# Side-chain replacements in a minibinder against an SRPBCC domain protein

The site on this target, an SRPBCC domain-containing protein from an unclassified Thermanaerothrix, pairs a β-strand with a neighbouring helix. A binder must satisfy exposed backbone groups while fitting around a mixture of greasy and charged side chains.

Target sequence: MFATIEMSIEMPVYPERVYRAWLDGFELAQITHQPAHIIPQVGGELRLLGGRVVGEFRRLVPYNYLEMTWHVQGEALAPDSQVVIRIEPTCVGSLLRVWHHGVELKRVQDMLQWWENNYLRPLQTYFEDLVGDYIADMSDG

Starting binder, 63 residues: GLEVFFEDDGIYIYDEDGNLLVFLDYDEDTAVSPDVEASYDRETGILIIRFLDTNPIVTLERQ

Predicted structure:
């Protein structure tokens, strides 16, 4: 039995900045502390976390939407496993929403933790630190 | 992981340790426990499970 998991996280940067970071393999590698290689176009391959994640972009709408196939080595995901990401503006930055389709029901909590540890928390921390460094520089510190 | 059982009397949702997280009677729209809120739409067969601590959402369709 397969499920869709939905997660969200707020970040203190605008959607354009989040979108560009997700599509820049060098910056994504800094965020996740793992090698990443990304061809940022429809039909382009993504290889994340040192090749443990492999996917292909299916749809890209600049600054707003990413859709890609998503396969993790060692995980029993559905053949149609895919990730959809929407990035929505907020008063103070952006809200990133992630849908992961094709997760085995008995793997849901492990996959939620996997997303938290490998992407959501690292991404949020990266942008919070980036904004904090900017503010500290302005304070003549 | 989760285990979800669609029985004659309702939906049983268990955690990975085999503890019952929540039971949802088919005659109810929603059931709440300390850890989760579950809702089921009988017309679509869509079950939504919301974890109350961090708000991730799990959606599955009854086969």
């Amino acid at each position: 039995m397969f499920a869709t998991i939905e997660m969200s996280i707020e970040m203190p940067v605008y959607p354009e900045r989040v979108y560009r970071a997700w599509l820049d393999g060098f910056e994504l590698a800094q965020i996740t502390h793992q090698p990443a290689h990304i061809i940022p176009q429809v039909g382009g391959e993504l290889r994340l976390l040192g090749g443990r994640v492999v996917g292909e972009f299916r749809r890209l709408v600049p600054y707003n939407y990413l859709e890609m196939t998503w396969h993790v080595q060692g995980e029993a995901l559905a053949p149609d496993s895919q990730v959809v990401i929407r990035i929505e503006p907020t008063c103070v930055g952006s809200l990133l929403r992630v849908w992961h389709h094709g997760v085995e029901l008995k793997r849901v909590q492990d996959m939620l933790q996997w997303w938290e540890n490998n992407y959501l928390r690292p991404l949020q921390t990266y942008f919070e630190d980036l904004v904090g460094d900017y503010i500290a520089d302005m304070s003549d510190g | 992981g989760l285990e979800v059982f669609f029985e004659d009397d309702g939906i049983y949702i268990y955690d990975e340790d085999g503890n019952l997280l929540v039971f949802l009677d088919y005659d109810e729209d929603t059931a709440v426990s300390p850890d989760v809120e579950a809702s089921y739409d009988r017309e679509t067969g869509i079950l939504i499970i919301r974890f109350l601590d961090t708000n991730p959402i799990v959606t599955l369709e009854r086969q």

All structures and effects on binding here are a prediction model's estimates, not measurements.

At the start, the binder's strand around residues 56 to 60 pairs with target Thr4 and Glu6, while its N-terminus lies against the helix at Leu105 and Lys106. Each mutant is made from the running best and compared with it.

## Glu16 to Lys

Binder Glu16 sits in a loop near target Asp110, which is also negative. Predicted binding after the replacement improves greatly, and this mutant becomes the running best. Lys16 makes a hydrogen bond involving the backbone with target Gln109, and binder Leu2 gains packing against target Val108. Relief of charge repulsion probably contributes, along with these contacts.

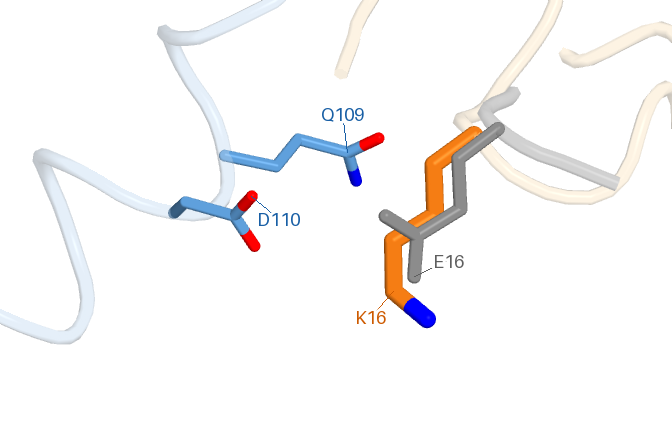
Glu16 to Lys near target Gln109 and Asp110, with the old side chain gray, the new one orange and target residues blue. Dashes in these pictures mark polar contacts in a single prediction; some don't hold up in repeat predictions, and the text doesn't count them.

## Ile57 to Ala

Binder Ile57, in the pairing strand, packs against target Glu6 and bonds to it backbone to backbone. The alanine mutant looks like a step backward in the prediction and is set aside. The hydrogen bond survives, but the packing goes, as does binder Leu2's contact with target Val108. Alanine favors strands less than a β-branched residue does, which may matter more than the lost packing.

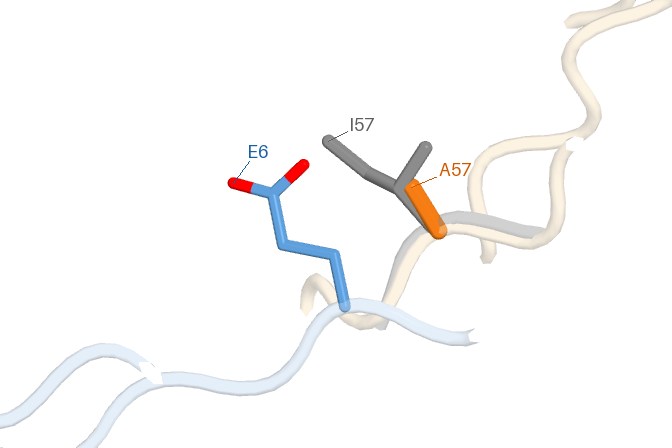
Ile57 to Ala, with target Glu6.

## Gln63 to Arg

The binder's C-terminal Gln63 only grazes target Met1. With arginine here, the modelled complex weakens, so glutamine stays. Arg63 finds no lasting partner on the target, though losing so faint a contact hardly explains the result.

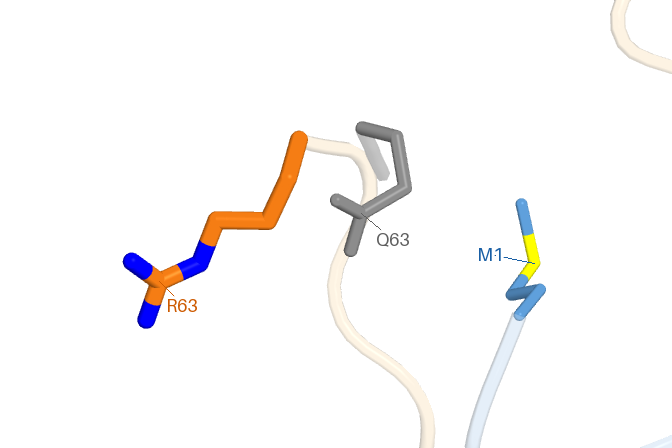
Gln63 to Arg, with target Met1.

## Pro56 to Ala

Binder Pro56 lies in the pairing strand and rests against target Leu112. Computed binding after the change to alanine is far better, and the replacement is carried forward. Ala56 still packs on Leu112, while binder Val58 loses a contact with target Ile5. The contacts do not explain the gain. Proline restricts the backbone and lacks an amide hydrogen, so removing it may let the strand settle into better geometry.

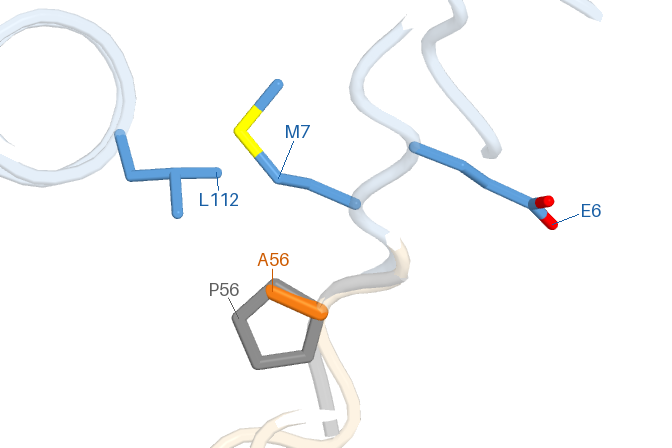
Pro56 to Ala, with target Glu6, Met7 and Leu112.

## Val4 to Pro

Binder Val4, in the first strand, packs against target Leu105. The proline mutant comes out as a predicted setback and is dropped. Pro4 still reaches Leu105, but binder Leu2 loses its packing on target Gln109. Proline probably distorts the strand and shifts the N-terminal segment ahead of it.

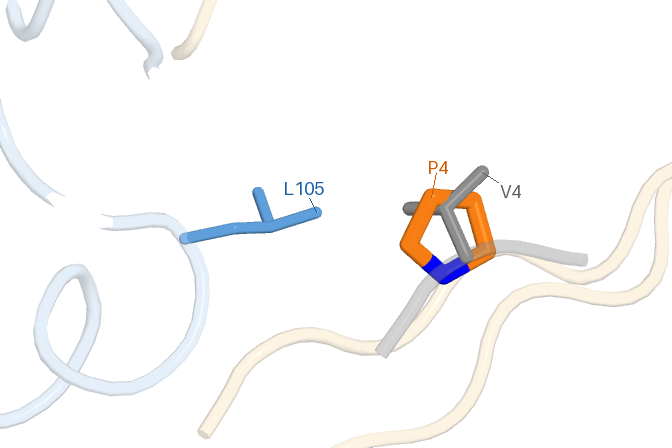
Val4 to Pro, with target Leu105.

## Val58 to Leu

From the pairing strand, binder Val58 contacts Val108 on the target helix. Owing to the leucine, the complex is expected to weaken, and valine is retained. Leu58 touches target Ala3 as well as Val108, but binder Gly1 and Leu2 lose their backbone hydrogen bonds to target Lys106 and Leu105. The longer side chain may push the binder's N-terminus off the helix, a poor trade for extra packing.

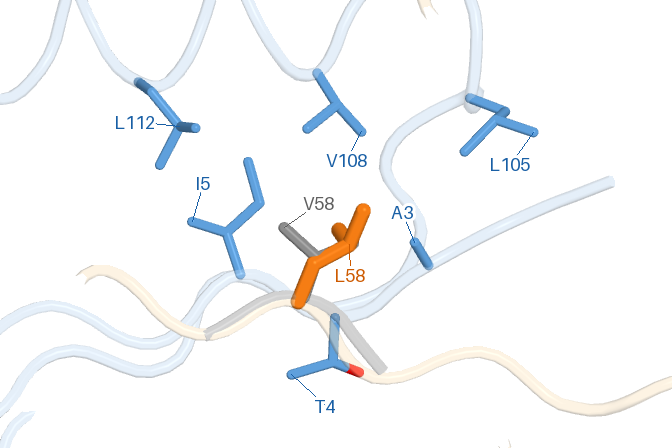
Val58 to Leu, with target Ala3, Ile5, Leu105, Val108 and Leu112.

## Leu24 to Ile

Binder Leu24, in the third strand, has no persistent contact with the target. Predicted binding after the swap remains comparable, and the running best stands. Ile24 makes no stable contact either, and the fold apparently accepts both isomers.

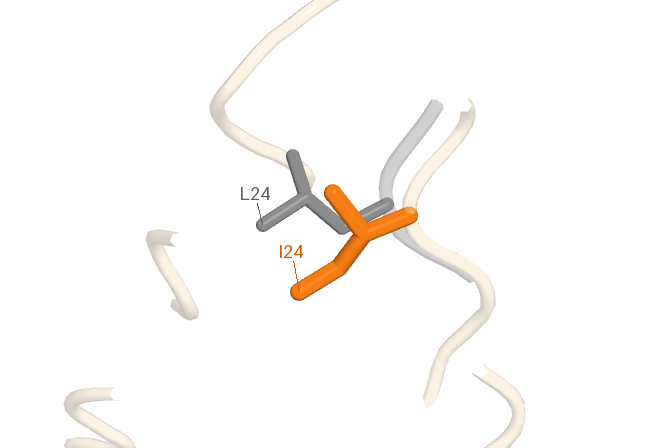
Leu24 to Ile, with no target residue near enough to draw.

## Phe6 to Gly

Binder Phe6, in the first strand, brushes target Met1. The glycine mutant looks worse in the model and is not kept. Gly6 has no dependable contact with the target. Trading an aromatic ring for a flexible backbone may also loosen the binder's own sheet.

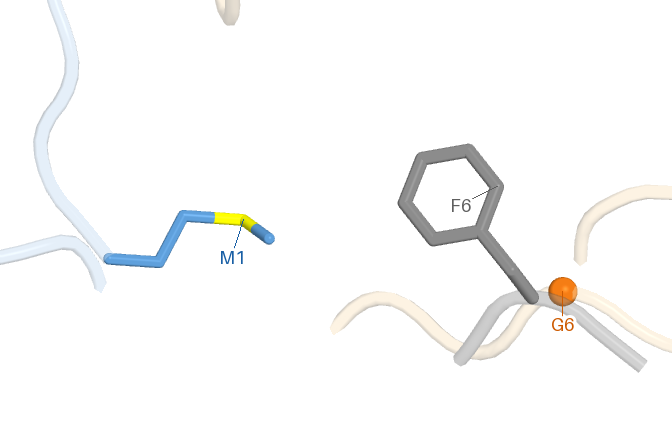
Phe6 to Gly, with target Met1.

## Glu3 to Ala

Binder Glu3 begins the first strand and does not consistently touch the target. With alanine, the computed complex holds much as before, and the replacement is not adopted. Ala3 only skims target Leu105. Although its neighbours in the chain both pack on the helix, this side chain seems to contribute little.

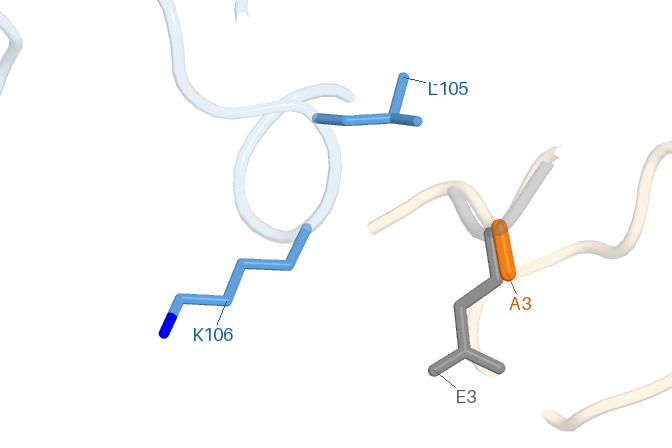
Glu3 to Ala, with target Leu105 and Lys106.

## Gly1 to Gln

Binder Gly1 forms a backbone hydrogen bond with target Lys106. Modelled binding after the replacement deteriorates, so glycine remains. Gln1 packs against Lys106 instead of bonding to it, and binder Leu2 loses its backbone bond to target Leu105. Having no side chain probably lets glycine bring the main chain close to the helix.

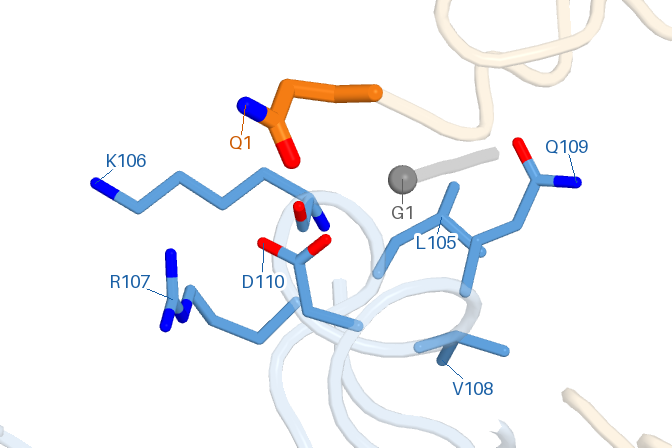
Gly1 to Gln, with the target helix from Leu105 to Asp110.

## Ile57 to Val

Binder Ile57 still supplies both packing and a backbone hydrogen bond to target Glu6. The valine mutant looks like a wash in the prediction, and isoleucine stays. Val57 keeps the bond but not the packing, and binder Val58 regains target Ile5. Alanine lost the same packing and fared worse, albeit in an earlier design, which suggests that β-branching counts for more than touching Glu6.

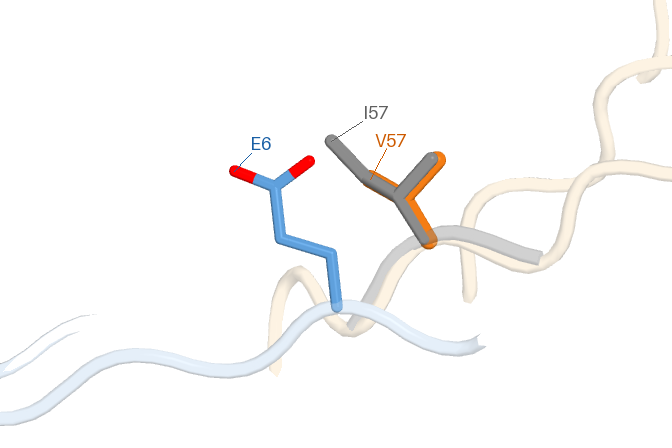
Ile57 to Val, with target Glu6.

## Leu60 to Ala

Binder Leu60, further along the pairing strand, packs against target Met1, Ala3 and Leu105. Owing to the alanine, the predicted complex strengthens, and this mutant becomes the running best. Ala60 keeps Met1 and Ala3 but no longer reaches Leu105, while binder Gly1 gains a backbone hydrogen bond to target Gln109. Less bulk here may let the N-terminus seat better on the helix.

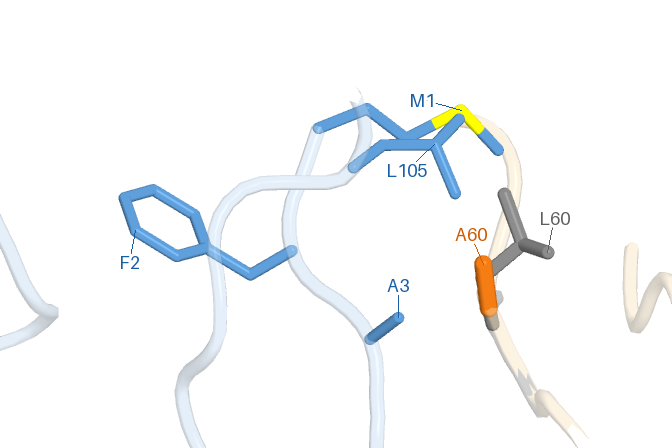
Leu60 to Ala, with target Met1, Phe2, Ala3 and Leu105.

## Asp29 to Gly

Binder Asp29 lies in a loop clear of the target. Expected binding after the change is about the same, and the running best is unchanged. Gly29 is equally uninvolved, so neither the lost charge nor the added flexibility appears to matter.

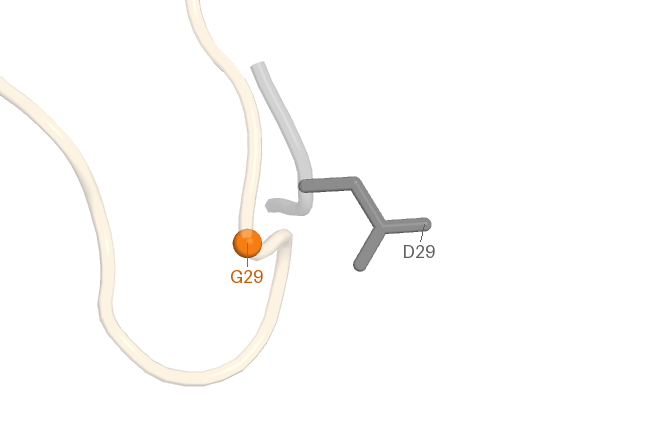
Asp29 to Gly, with no target residue in range to draw.

## Ala60 to Gln

Binder Ala60 rests against target Met1 and Ala3. The glutamine mutant loses ground in the prediction, so alanine is kept. Gln60 makes only glancing contact with target Met1, Phe2 and Ala3, even though binder Glu61 gains a backbone bond to Phe2 and packs on Phe2 and Ala3. With both leucine and glutamine trailing alanine, this spot seems to suit a small nonpolar side chain.

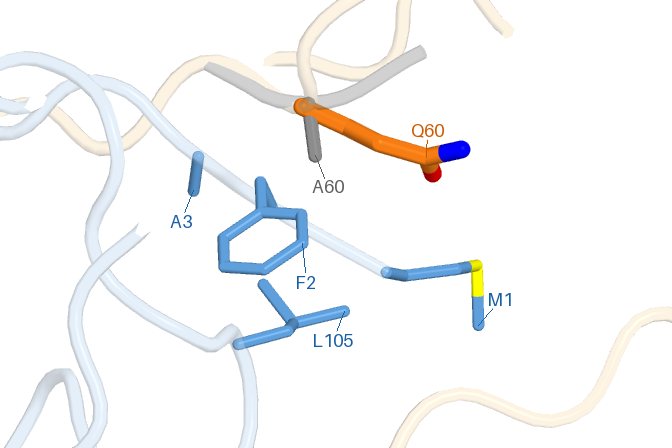
Ala60 to Gln, with target Met1, Phe2, Ala3 and Leu105.

## Asp35 to Lys

Binder Asp35 is a loop residue with no regular partner on the target. With its charge reversed, the modelled complex stays much as it was, and the mutant is not taken forward. Lys35 finds no partner either. Unlike position 16, this one has no nearby target charge to respond to.

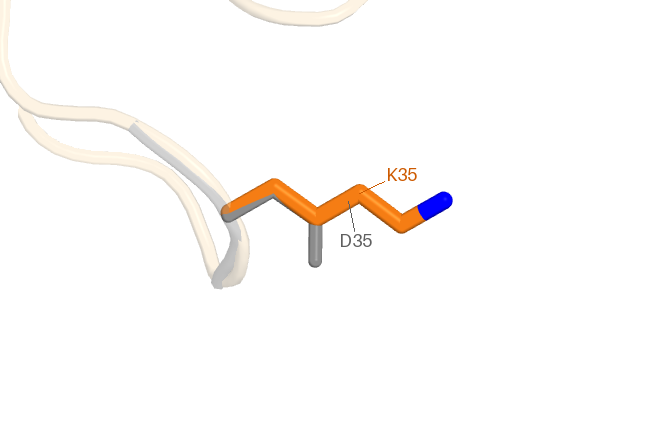
Asp35 to Lys, with no target residue close enough to show.

## Glu43 to Ala

Binder Glu43 occupies another loop away from the interface. Computed binding after the replacement remains comparable, and glutamate stays. Ala43 does not engage the target. Binder Ala60 loses its packing on target Met1, apparently at little cost.

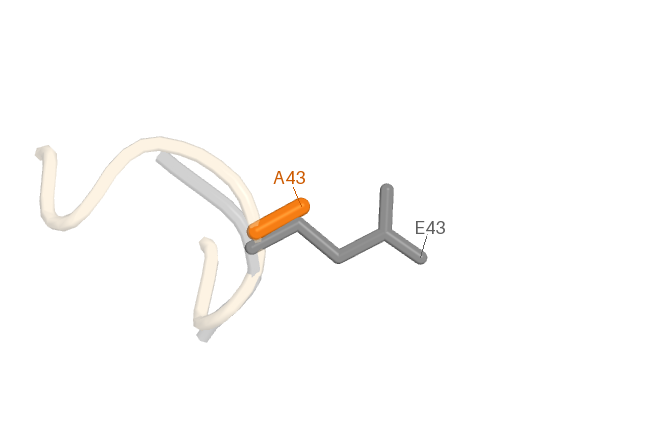
Glu43 to Ala, with no target residue near enough to appear.

## Glu61 to Lys

Binder Glu61, late in the pairing strand, lightly touches target Met1 and Phe2. The lysine mutant looks like a draw in the model and is not adopted. Lys61 makes the same faint contacts, suggesting that the sign of the charge matters little beside these uncharged side chains.

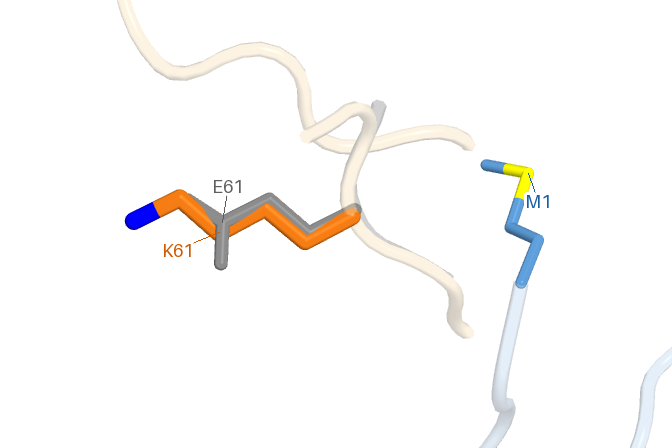
Glu61 to Lys, with target Met1.

## Leu2 to Val

Binder Leu2 bonds to the backbone of target Leu105 and packs against Leu105 and Gln109. With valine, the predicted complex weakens sharply, and leucine is retained. Val2 keeps those contacts and adds target Val108, but binder Gly1 loses its bond to target Gln109, and binder Ala60 slips off target Met1. A shorter, β-branched side chain may seat the N-terminus differently, though the contacts only partly account for so large a drop.

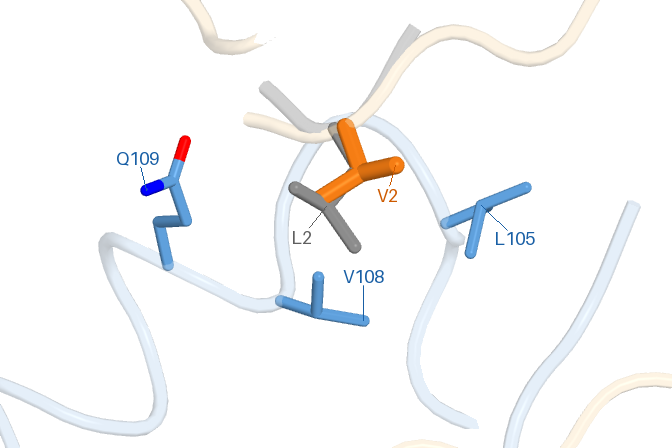
Leu2 to Val, with target Leu105, Val108 and Gln109.

## What the target wants

The overall best design carries Glu16 to Lys, Pro56 to Ala and Leu60 to Ala. It is predicted to bind far better than the starting design, with a confidently modelled interface.

Final binder: GLEVFFEDDGIYIYDKDGNLLVFLDYDEDTAVSPDVEASYDRETGILIIRFLDTNAIVTAERQ

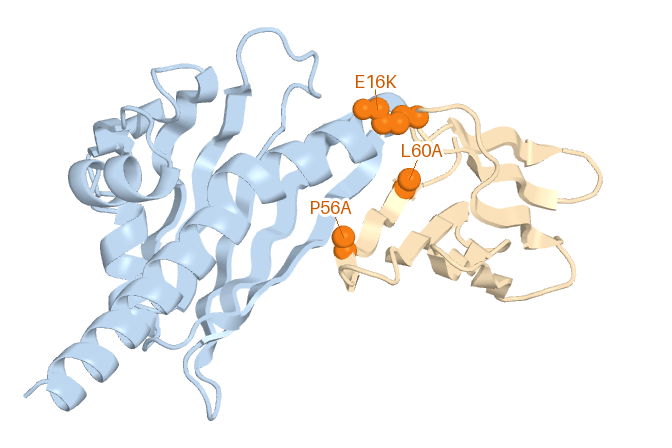
The final complex, with the target pale blue, the binder pale orange and the side chains that differ from the start as orange spheres.

The predictions favor a binder that pairs with the target strand while holding its N-terminus against the helix. Along the strand, binder Ile57 and Thr59 make backbone bonds to target Glu6 and Thr4, and position 57 does best with a β-branched residue. The hydrophobic side chains alongside are best kept compact: Ala56 on target Leu112, Val58 on Val108, and Ala60 on Met1 and Ala3. Binder Phe51 also packs on Leu112, and binder Phe6 on Met1.

At the helix, the favored arrangement has binder Gly1 bonding to the backbone of target Lys106 and Gln109, with binder Leu2 and Val4 covering Leu105. At position 16, near target Gln109 and Asp110, lysine is preferred to glutamate. Binder positions 3, 24, 29, 35, 43 and 61 tolerate the replacements tried.

The predictions argue against proline at 4 or 56, extra bulk at 1, 58 or 60, trimming Leu2 or Phe6, and arginine at 63. Added contacts are no assurance of a gain, particularly when they cost the N-terminus its backbone hydrogen bonds.